Engineer: The target is small ribosomal subunit protein bS6 from Alphaproteobacteria: MPLYEHVLIARQDLSNAQAESLVEHFGTVLSDNGGTLVDSEYWGVKTMAYKIKKNRKGHYAMMRTDAPAPAVQEMERLMRLHDDVMRVMTIKVDAHEDGPSVQMQKRDERRERR

The starting nanobody, numbered sequentially along its chain, is: QVQLVETGGGLVQPGGSLRLSCTASGFFFQYSHMNWVRQAPGKGLEWLSGISGDGRYIYYADSVKGRFTISRDNAKNTLYLQMNSLQPDDTAVYFCAKPRRVRFRDAGELEDLAYWGQGTQVTVSS

Predicted structure:
């Protein structure tokens, strides 16, 4: 099946655990539609380039998926309707990496300098 | 803040039953995969059961399959474990736990359970 990466941005006033719960929910939506959530990462609260729904910050999470296109389309449709989801971005990829993304590596480097 | 609070432990005789409860707050309970885990005296952690946020996917370790039943009430933010036919080997502290990452298709063995309750003691003894 095709492979995708998704970035989900959730409203800033959620807790970290609430943002993680949204990823769990959409993983279930994907499974109901014949797909698989391969892995996910929580990237933390980040400042956005511009405001979305009166927010300048959001919870960023990444999902690695293995799913038919109709399953991804349904998951994205429900994400765009969800009150707590501000944005979703999806790219098709040729392969999933097995380790932490560059975003997780950059987060660790920032913590080390401070 | 994620809070998980287990209740319902106690002393039972072999063959008896107990129902454990875990009340949850600080996250979207209805979206979250939940788990029961136990730790017998002097032993490591043993995963027992998992349930998806909507309750449709349920998993058991072979050691408890047929005797234990996991369930949830999302309106009350509460997870349950019905334990029947208890034996002395079931003596342990029982924890509810939730993962940080979604891996409900890989239920059971090497889950990354990030949030834990304080546990409730179950003792099965004559």
């Amino acid at each position: 099946m095709p492979l995708y990466e998704h970035v989900l941005i959730a409203r800033q006033d959620l807790s970290n655990a609430q943002a993680e719960s949204l990823v769990e929910h959409f993983g279930t939506v994907l499974s109901d539609n014949g797909g698989t959530l391969v892995d996910s990462e929580y990237w933390g609260v980040k400042t956005m380039a511009y405001k979305i729904k009166k927010n300048r910050k959001g919870h960023y999470a990444m999902m690695r998926t293995d799913a038919p296109a109709p399953a991804v389309q349904e998951m994205e449709r429900l994400m765009r309707l969800h009150d707590d989801v501000m944005r979703v971005m999806t790219i098709k990829v040729d392969a999933h990496e097995d380790g932490p993304s560059v975003q997780m590596q950059k987060r660790d480097e920032r913590r080390e300098r401070r | 803040q994620v809070q998980l609070v287990e209740t319902g432990g106690g002393l039972v005789q072999p063959g008896g039953s107990l129902r454990l409860s875990c009340t949850a707050s600080g996250f979207f309970f209805q979206y979250s995969h939940m788990n029961w885990v136990r730790q017998a005296p002097g032993k490591g952690l043993e995963w027992l059961s998992g349930i998806s946020g909507d309750g449709r996917y349920i998993y058991y370790a072979d050691s408890v399959k047929g005797r234990f039943t996991i369930s949830r009430d999302n309106a009350k933010n509460t997870l349950y474990l019905q334990m029947n036919s208890l034996q002395p080997d079931d003596t342990a502290v029982y924890f509810c736990a939730k993962p940080r990452r979604v891996r409900f298709r890989d239920a059971g063995e090497l889950e990354d359970l990030a949030y834990w309750g304080q546990g409730t003691q179950v003792t099965v003894s004559s």

Analyst: Every structure and every effect on binding here is a computational prediction, not a measurement.

Engineer: The first trial makes F28→H and P99→A in the binder. F28 in CDR1 rests against target L14, Q18, S21 and L22, while P99 in CDR3 grazes target E24. Does predicted binding go down?

Analyst: Yes, sharply, and no reliable pose emerges. Losing the hydrophobic phenyl ring may matter, but the two effects can't be separated. The starting sequence remains the working design.

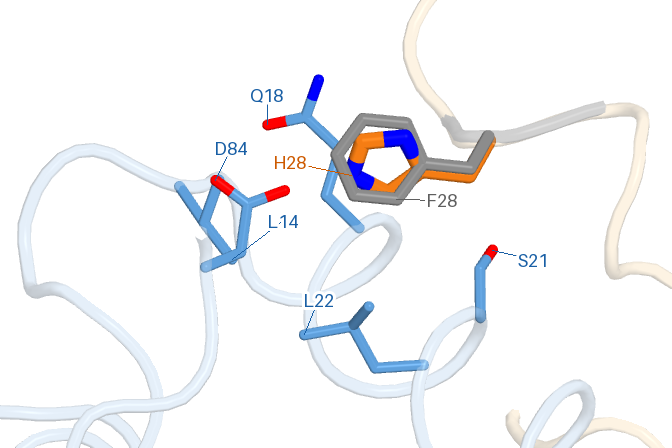
F28→H is overlaid on the earlier pose near target L14, Q18, S21 and L22, with the old side chain gray, the new one orange and target residues blue. Only one of the repeated predictions is pictured each time, with dashes for its possible hydrogen bonds; the discussion ignores those that don't recur across predictions.

Engineer: Next come R56→Y and Y115→M. Binder R56 forms a salt bridge with target D32, and Y115 hydrogen-bonds to target E20. Describe the change in predicted affinity.

Analyst: It falls, and the binder can't be placed with confidence. Losing either polar link to an acidic residue could be responsible.

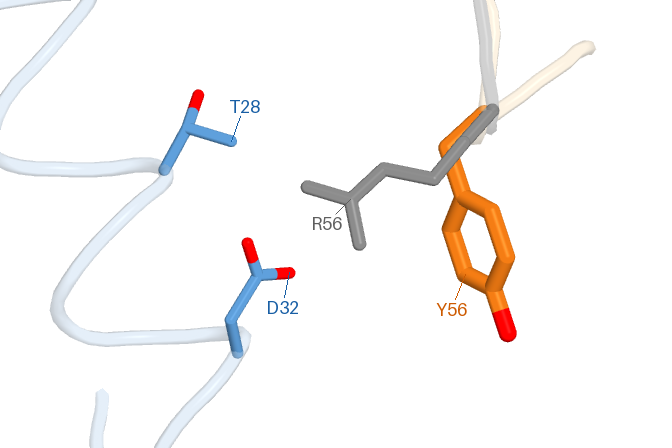
R56→Y is overlaid on the earlier pose beside target T28 and D32.

Engineer: Binder Y31 lies against target S21, L22 and H25 and hydrogen-bonds to H82. Is modelled binding preserved with Y31→F?

Analyst: No, it's greatly reduced, with no dependable pose. Only the hydroxyl is removed, which suggests that the bond to target H82 matters.

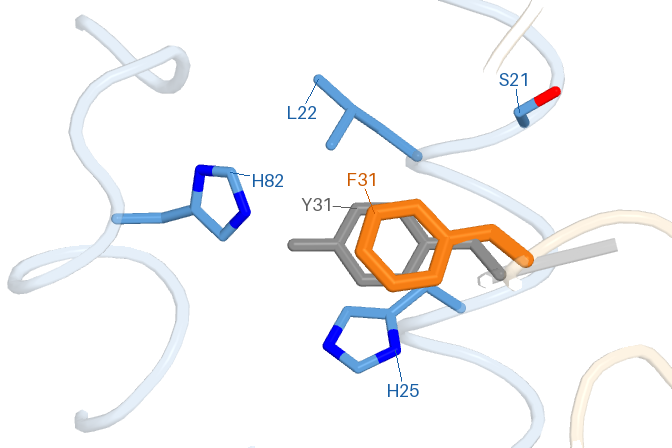
Y31→F is shown with target S21, L22, H25 and H82.

Engineer: F28→Y alters the binder ring that sits against target L14, Q18, S21 and L22. Is binding expected to drop?

Analyst: Yes, it drops, and the pose is uncertain. An added hydroxyl may be hard to accommodate beside the target's leucines.

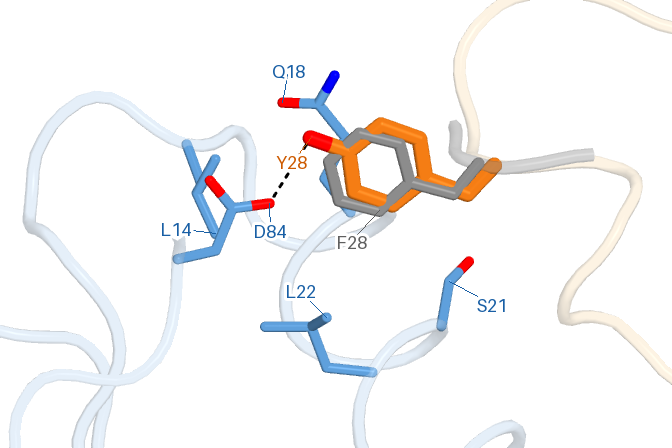
F28→Y is shown with target L14, Q18, S21 and L22.

Engineer: Y31→H and R56→Y change the binder's partners for target H82 and D32, respectively. What happens to predicted affinity?

Analyst: It falls steeply. There is no trustworthy pose to interpret, and either substitution could contribute. The working design is still the starting one.

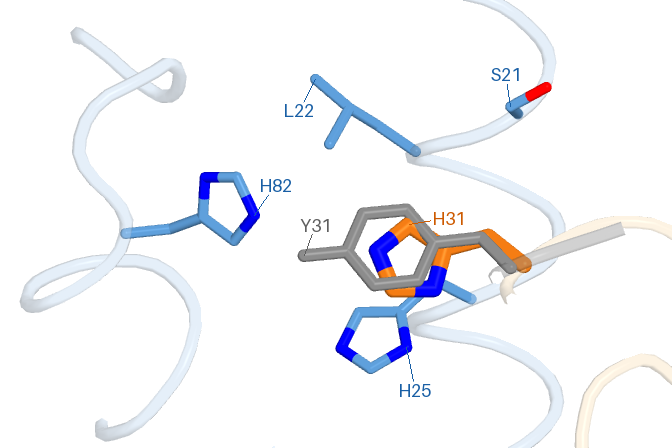
Y31→H is shown with target S21, L22, H25 and H82.

Engineer: Binder P99 only brushes target E24. Is predicted binding preserved in the P99→R variant?

Analyst: Preserved and greatly improved. R99 forms a salt bridge with target E24. Further along CDR3, V102 gains hydrogen bonds to target S40, and F104 gains a backbone bond to target V38. The charge suits the glutamate, and removing proline may free the loop to pair with the target's strand. This becomes the working design.

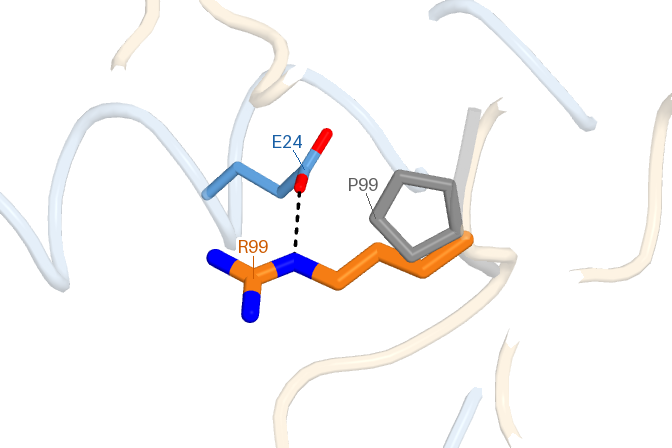
P99→R is shown beside target E24.

Engineer: Binder K98 and R99 both form salt bridges with target E24. With K98→N and R99→H, does computed binding go down?

Analyst: Yes, a long way. N98 makes no lasting contact, H99 hardly reaches E24, and the strand hydrogen bonds of binder V102 and F104 disappear. Positive charge here probably helps position the loop.

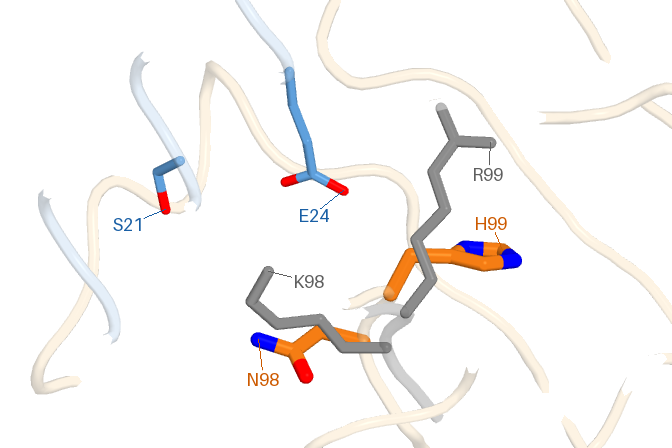
K98→N and R99→H are shown with target S21 and E24.

Engineer: Now take V102→Q and F104→N. Binder V102 touches target E24 and L37 and bonds to S40, while F104 touches target T36 and V38, pairing with the latter's backbone. How does predicted affinity change?

Analyst: It falls. Q102 keeps only target L37, and N104 only T36. The strand bonds vanish, as do binder R99's salt bridge and Y57's hydrogen bond. Polar side chains may seat this stretch less well, though their effects aren't separated.

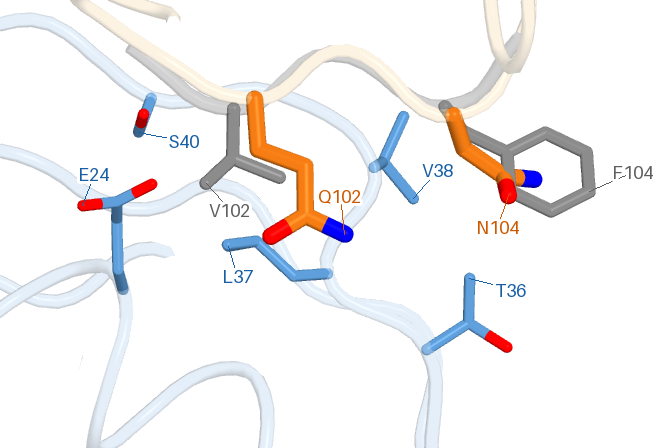
V102→Q and F104→N are shown with target E24, T36, L37, V38 and S40.

Engineer: V102→F alone replaces that binder valine next to target E24, L37 and S40. Is modelled binding preserved?

Analyst: No, it's reduced. F102 retains one hydrogen bond to target S40 but loses the packing, and binder R99 loses its salt bridge. The ring is probably too bulky for this spot.

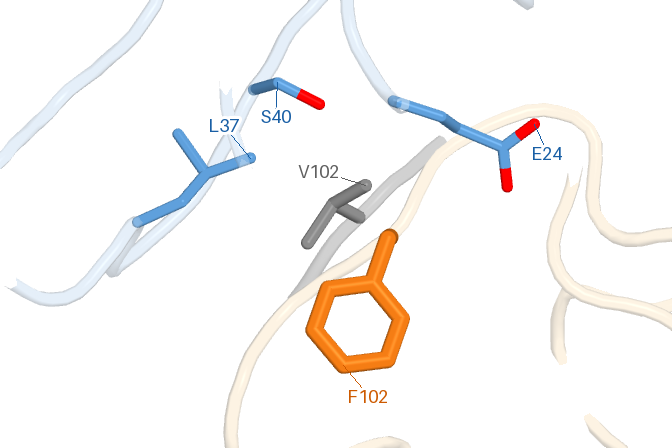
V102→F is shown with target E24, L37 and S40.

Engineer: Y31→H now comes alone, replacing the binder tyrosine that meets target S21, L22, H25 and H82. Does predicted binding decline?

Analyst: Yes, heavily. H31 touches target S21 and H25 and hydrogen-bonds to H25, but loses L22 and H82. The shorter side chain apparently can't span the site.

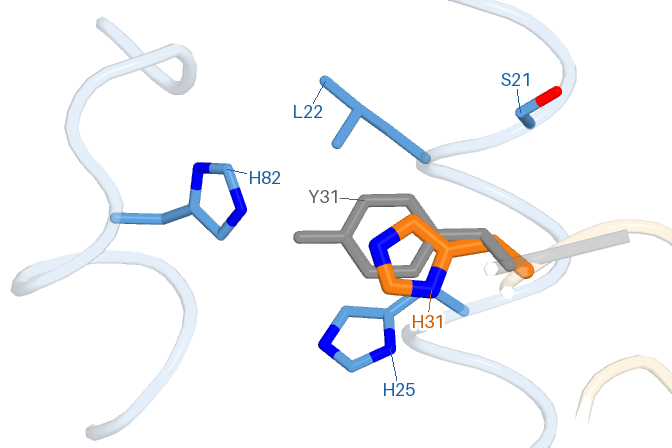
Y31→H is shown among target S21, L22, H25 and H82.

Engineer: Binder F27 leans on target A17. Describe the predicted effect of F27→D on affinity.

Analyst: It falls sharply, leaving no reliable pose. A small, charged side chain is probably a poor cover for alanine's methyl group.

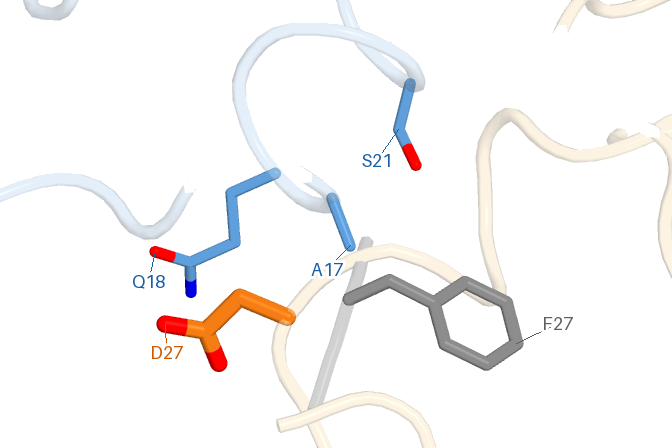
F27→D is overlaid on the earlier pose near target A17, Q18 and S21.

Engineer: Binder S32 hydrogen-bonds to target S21 and E24, and binder Y57 to target D32. Is computed binding preserved with S32→D and Y57→K?

Analyst: Preserved and improved, so both join the working design. K57 forms a salt bridge with target D32 and a hydrogen bond to S31. The binder's new D32 touches and bonds to target S21, and F104 gains a backbone bond to target L37. However, binder K98 loses its salt bridge, and binder D32 and R101 approach like charges, target E24 and R64. The gains seem to outweigh these costs, but neither substitution can take sole credit.

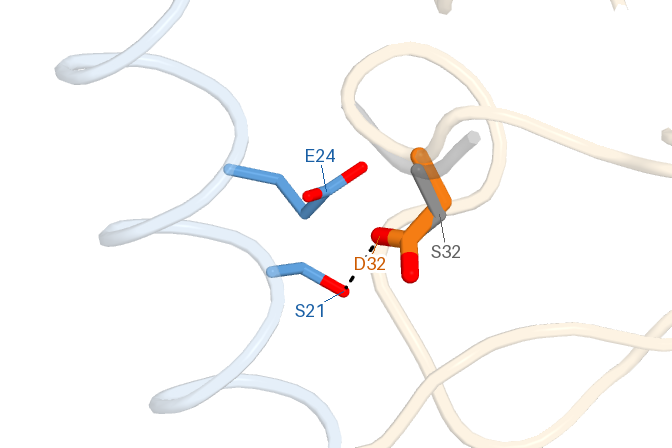
S32→D is shown with target S21 and E24.

Engineer: Next are F28→M and K57→L. Binder F28 covers target L14, Q18, S21 and L22, and K57 engages target S31 and D32. Is binding expected to go down?

Analyst: Yes, by a lot. M28 keeps the same partners, but L57 has no stable contact, and the pose shifts, bringing binder R101 to target E20 and E24. The lost charge may matter, as may the lost ring.

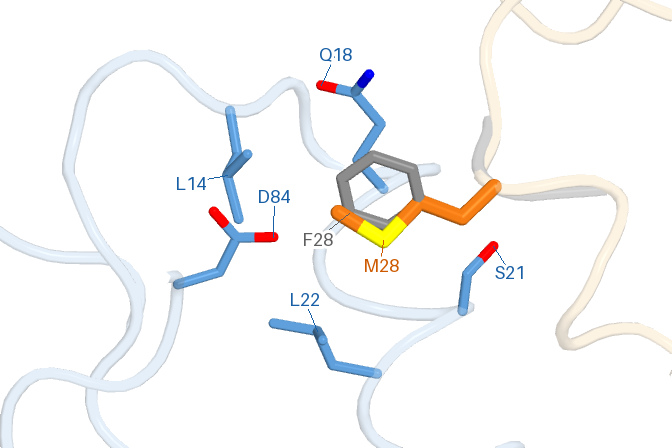
F28→M is shown with target L14, Q18, S21 and L22.

Engineer: Binder R99 lies against target E24 and pairs with its charge. What does R99→S do to predicted affinity?

Analyst: It falls steeply. S99 has no persistent contact, and binder R101 loses a hydrogen bond to the backbone of target S40. This suggests that arginine contributes more than simply replacing proline.

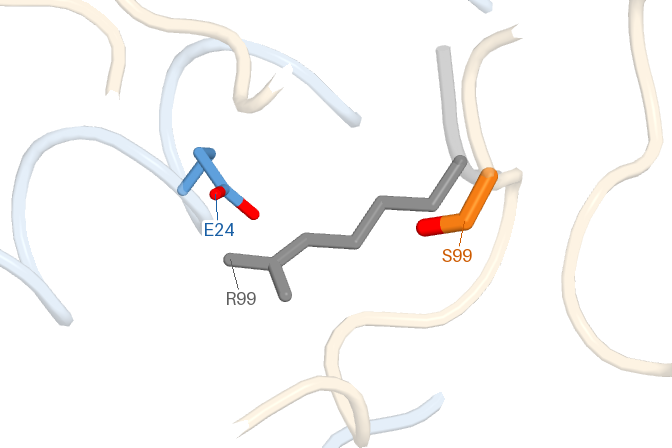
R99→S is shown beside target E24.

Engineer: Binder S52, in CDR2, has no regular contact with the target. Is modelled binding preserved with S52→R?

Analyst: Preserved and improved. R52 rests on target T28 and forms a salt bridge with target D32, although binder K57 loses its bond to S31. Arginine likely crosses a gap that serine can't. The working design takes on R52.

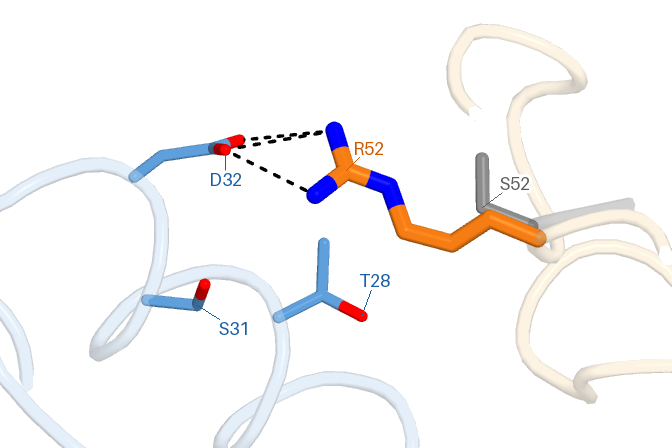
S52→R is shown with target T28, S31 and D32.

Engineer: Binder V102 nestles against target V23, E24 and L37 and bonds to S40, while Y115 bonds to target E20. Do V102→N and Y115→N lower predicted binding?

Analyst: Yes, greatly. N102 only skims target E24, D39 and S40, and N115 holds no contact. Binder R100 and R101 lose their salt bridges to target E20 and D39. CDR3 seems to loosen, through either substitution or both.

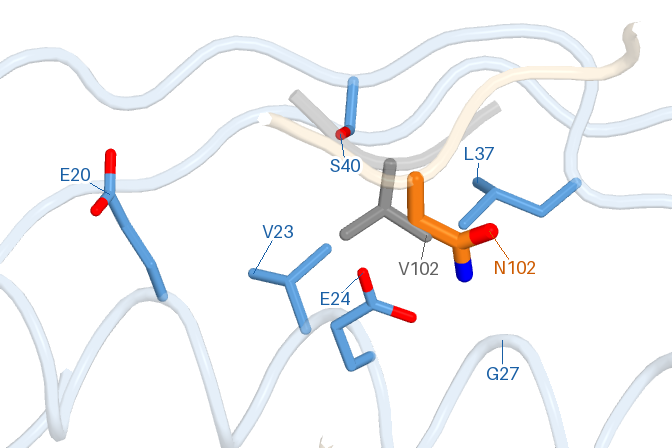
V102→N is shown with target V23, E24, L37 and S40.

Engineer: Y31→W replaces the binder tyrosine that touches target S21, L22 and H25 and bonds to H82. Describe the change in predicted affinity.

Analyst: It falls sharply. W31 touches all four but lacks the hydrogen bond. Binder H33 gains contact with target E24, while CDR3 loses links to target L37, D39 and S40. Along with phenylalanine and histidine, this points to a need for tyrosine's precisely placed hydroxyl.

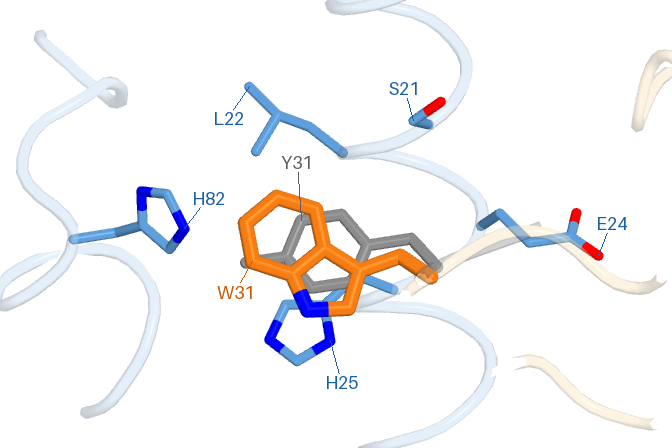
Y31→W is shown with target S21, L22, E24, H25 and H82.

Engineer: R99→I replaces the binder arginine paired with target E24. Is computed binding preserved?

Analyst: No, it's reduced. I99 finds no lasting partner, and the pose shifts, with binder V102 meeting target E20, E41 and Y42, and binder R101 losing its salt bridge. Hydrophobic bulk apparently can't replace arginine's reach and charge.

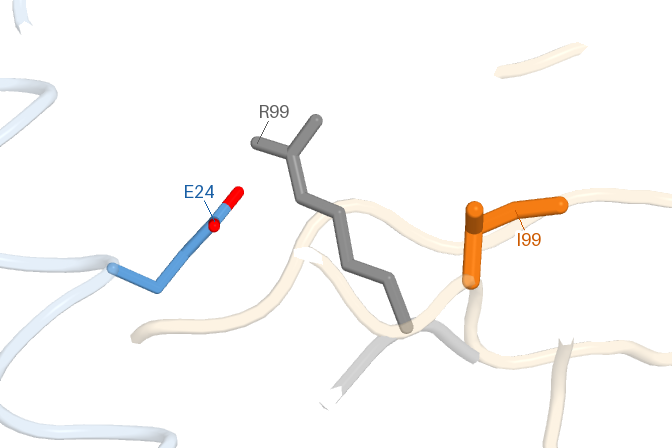
R99→I is shown beside target E24.

Engineer: Binder F104 sits on target T36 and pairs with the backbone of L37. After F104→L, does predicted binding go down?

Analyst: No, it stays about level. The pose shifts, placing L104 against target Y42. Binder R101 trades its salt bridge for bonds to target L37 and S40, while V102 loses packing on target E24 and L37. These changes may offset each other. The working design keeps F104.

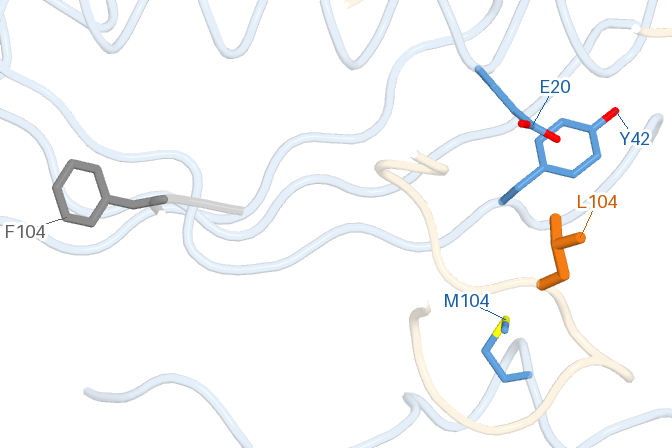
F104→L is shown near target E20, Y42 and M104, with the old binder overlaid on the new pose.

Engineer: Which design ranks highest overall?

Analyst: The one carrying S32→D, S52→R, Y57→K and P99→R, which has a confidently modelled interface and is predicted to bind far better than the start: QVQLVETGGGLVQPGGSLRLSCTASGFFFQYDHMNWVRQAPGKGLEWLSGIRGDGRKIYYADSVKGRFTISRDNAKNTLYLQMNSLQPDDTAVYFCAKRRRVRFRDAGELEDLAYWGQGTQVTVSS

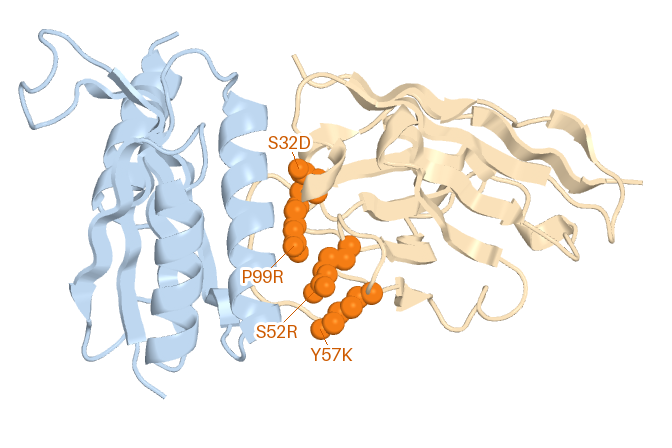
The final complex shows the target in pale blue and the binder in pale orange, with side chains that differ from the start as orange spheres.

Engineer: What does this target want from a binder?

Analyst: In CDR1, the predictions favor phenylalanines at 27 and 28 against the target's helix, and tyrosine at 31 to reach target H82. They also favor positive charge facing the target's acids: binder R99 at E24, R52 at D32, R100 at E20 and R101 at D39, though those last two arginines are never varied. Binder D32 and K57 are supported only as a pair. A compact valine at binder 102 suits backbone pairing with the target's strand, while 104 tolerates leucine with a changed pose.

On the binder, the predictions argue against aspartate at 27, an added hydroxyl at 28, other rings at 31, shorter uncharged residues at 99 and a bulky ring at 102.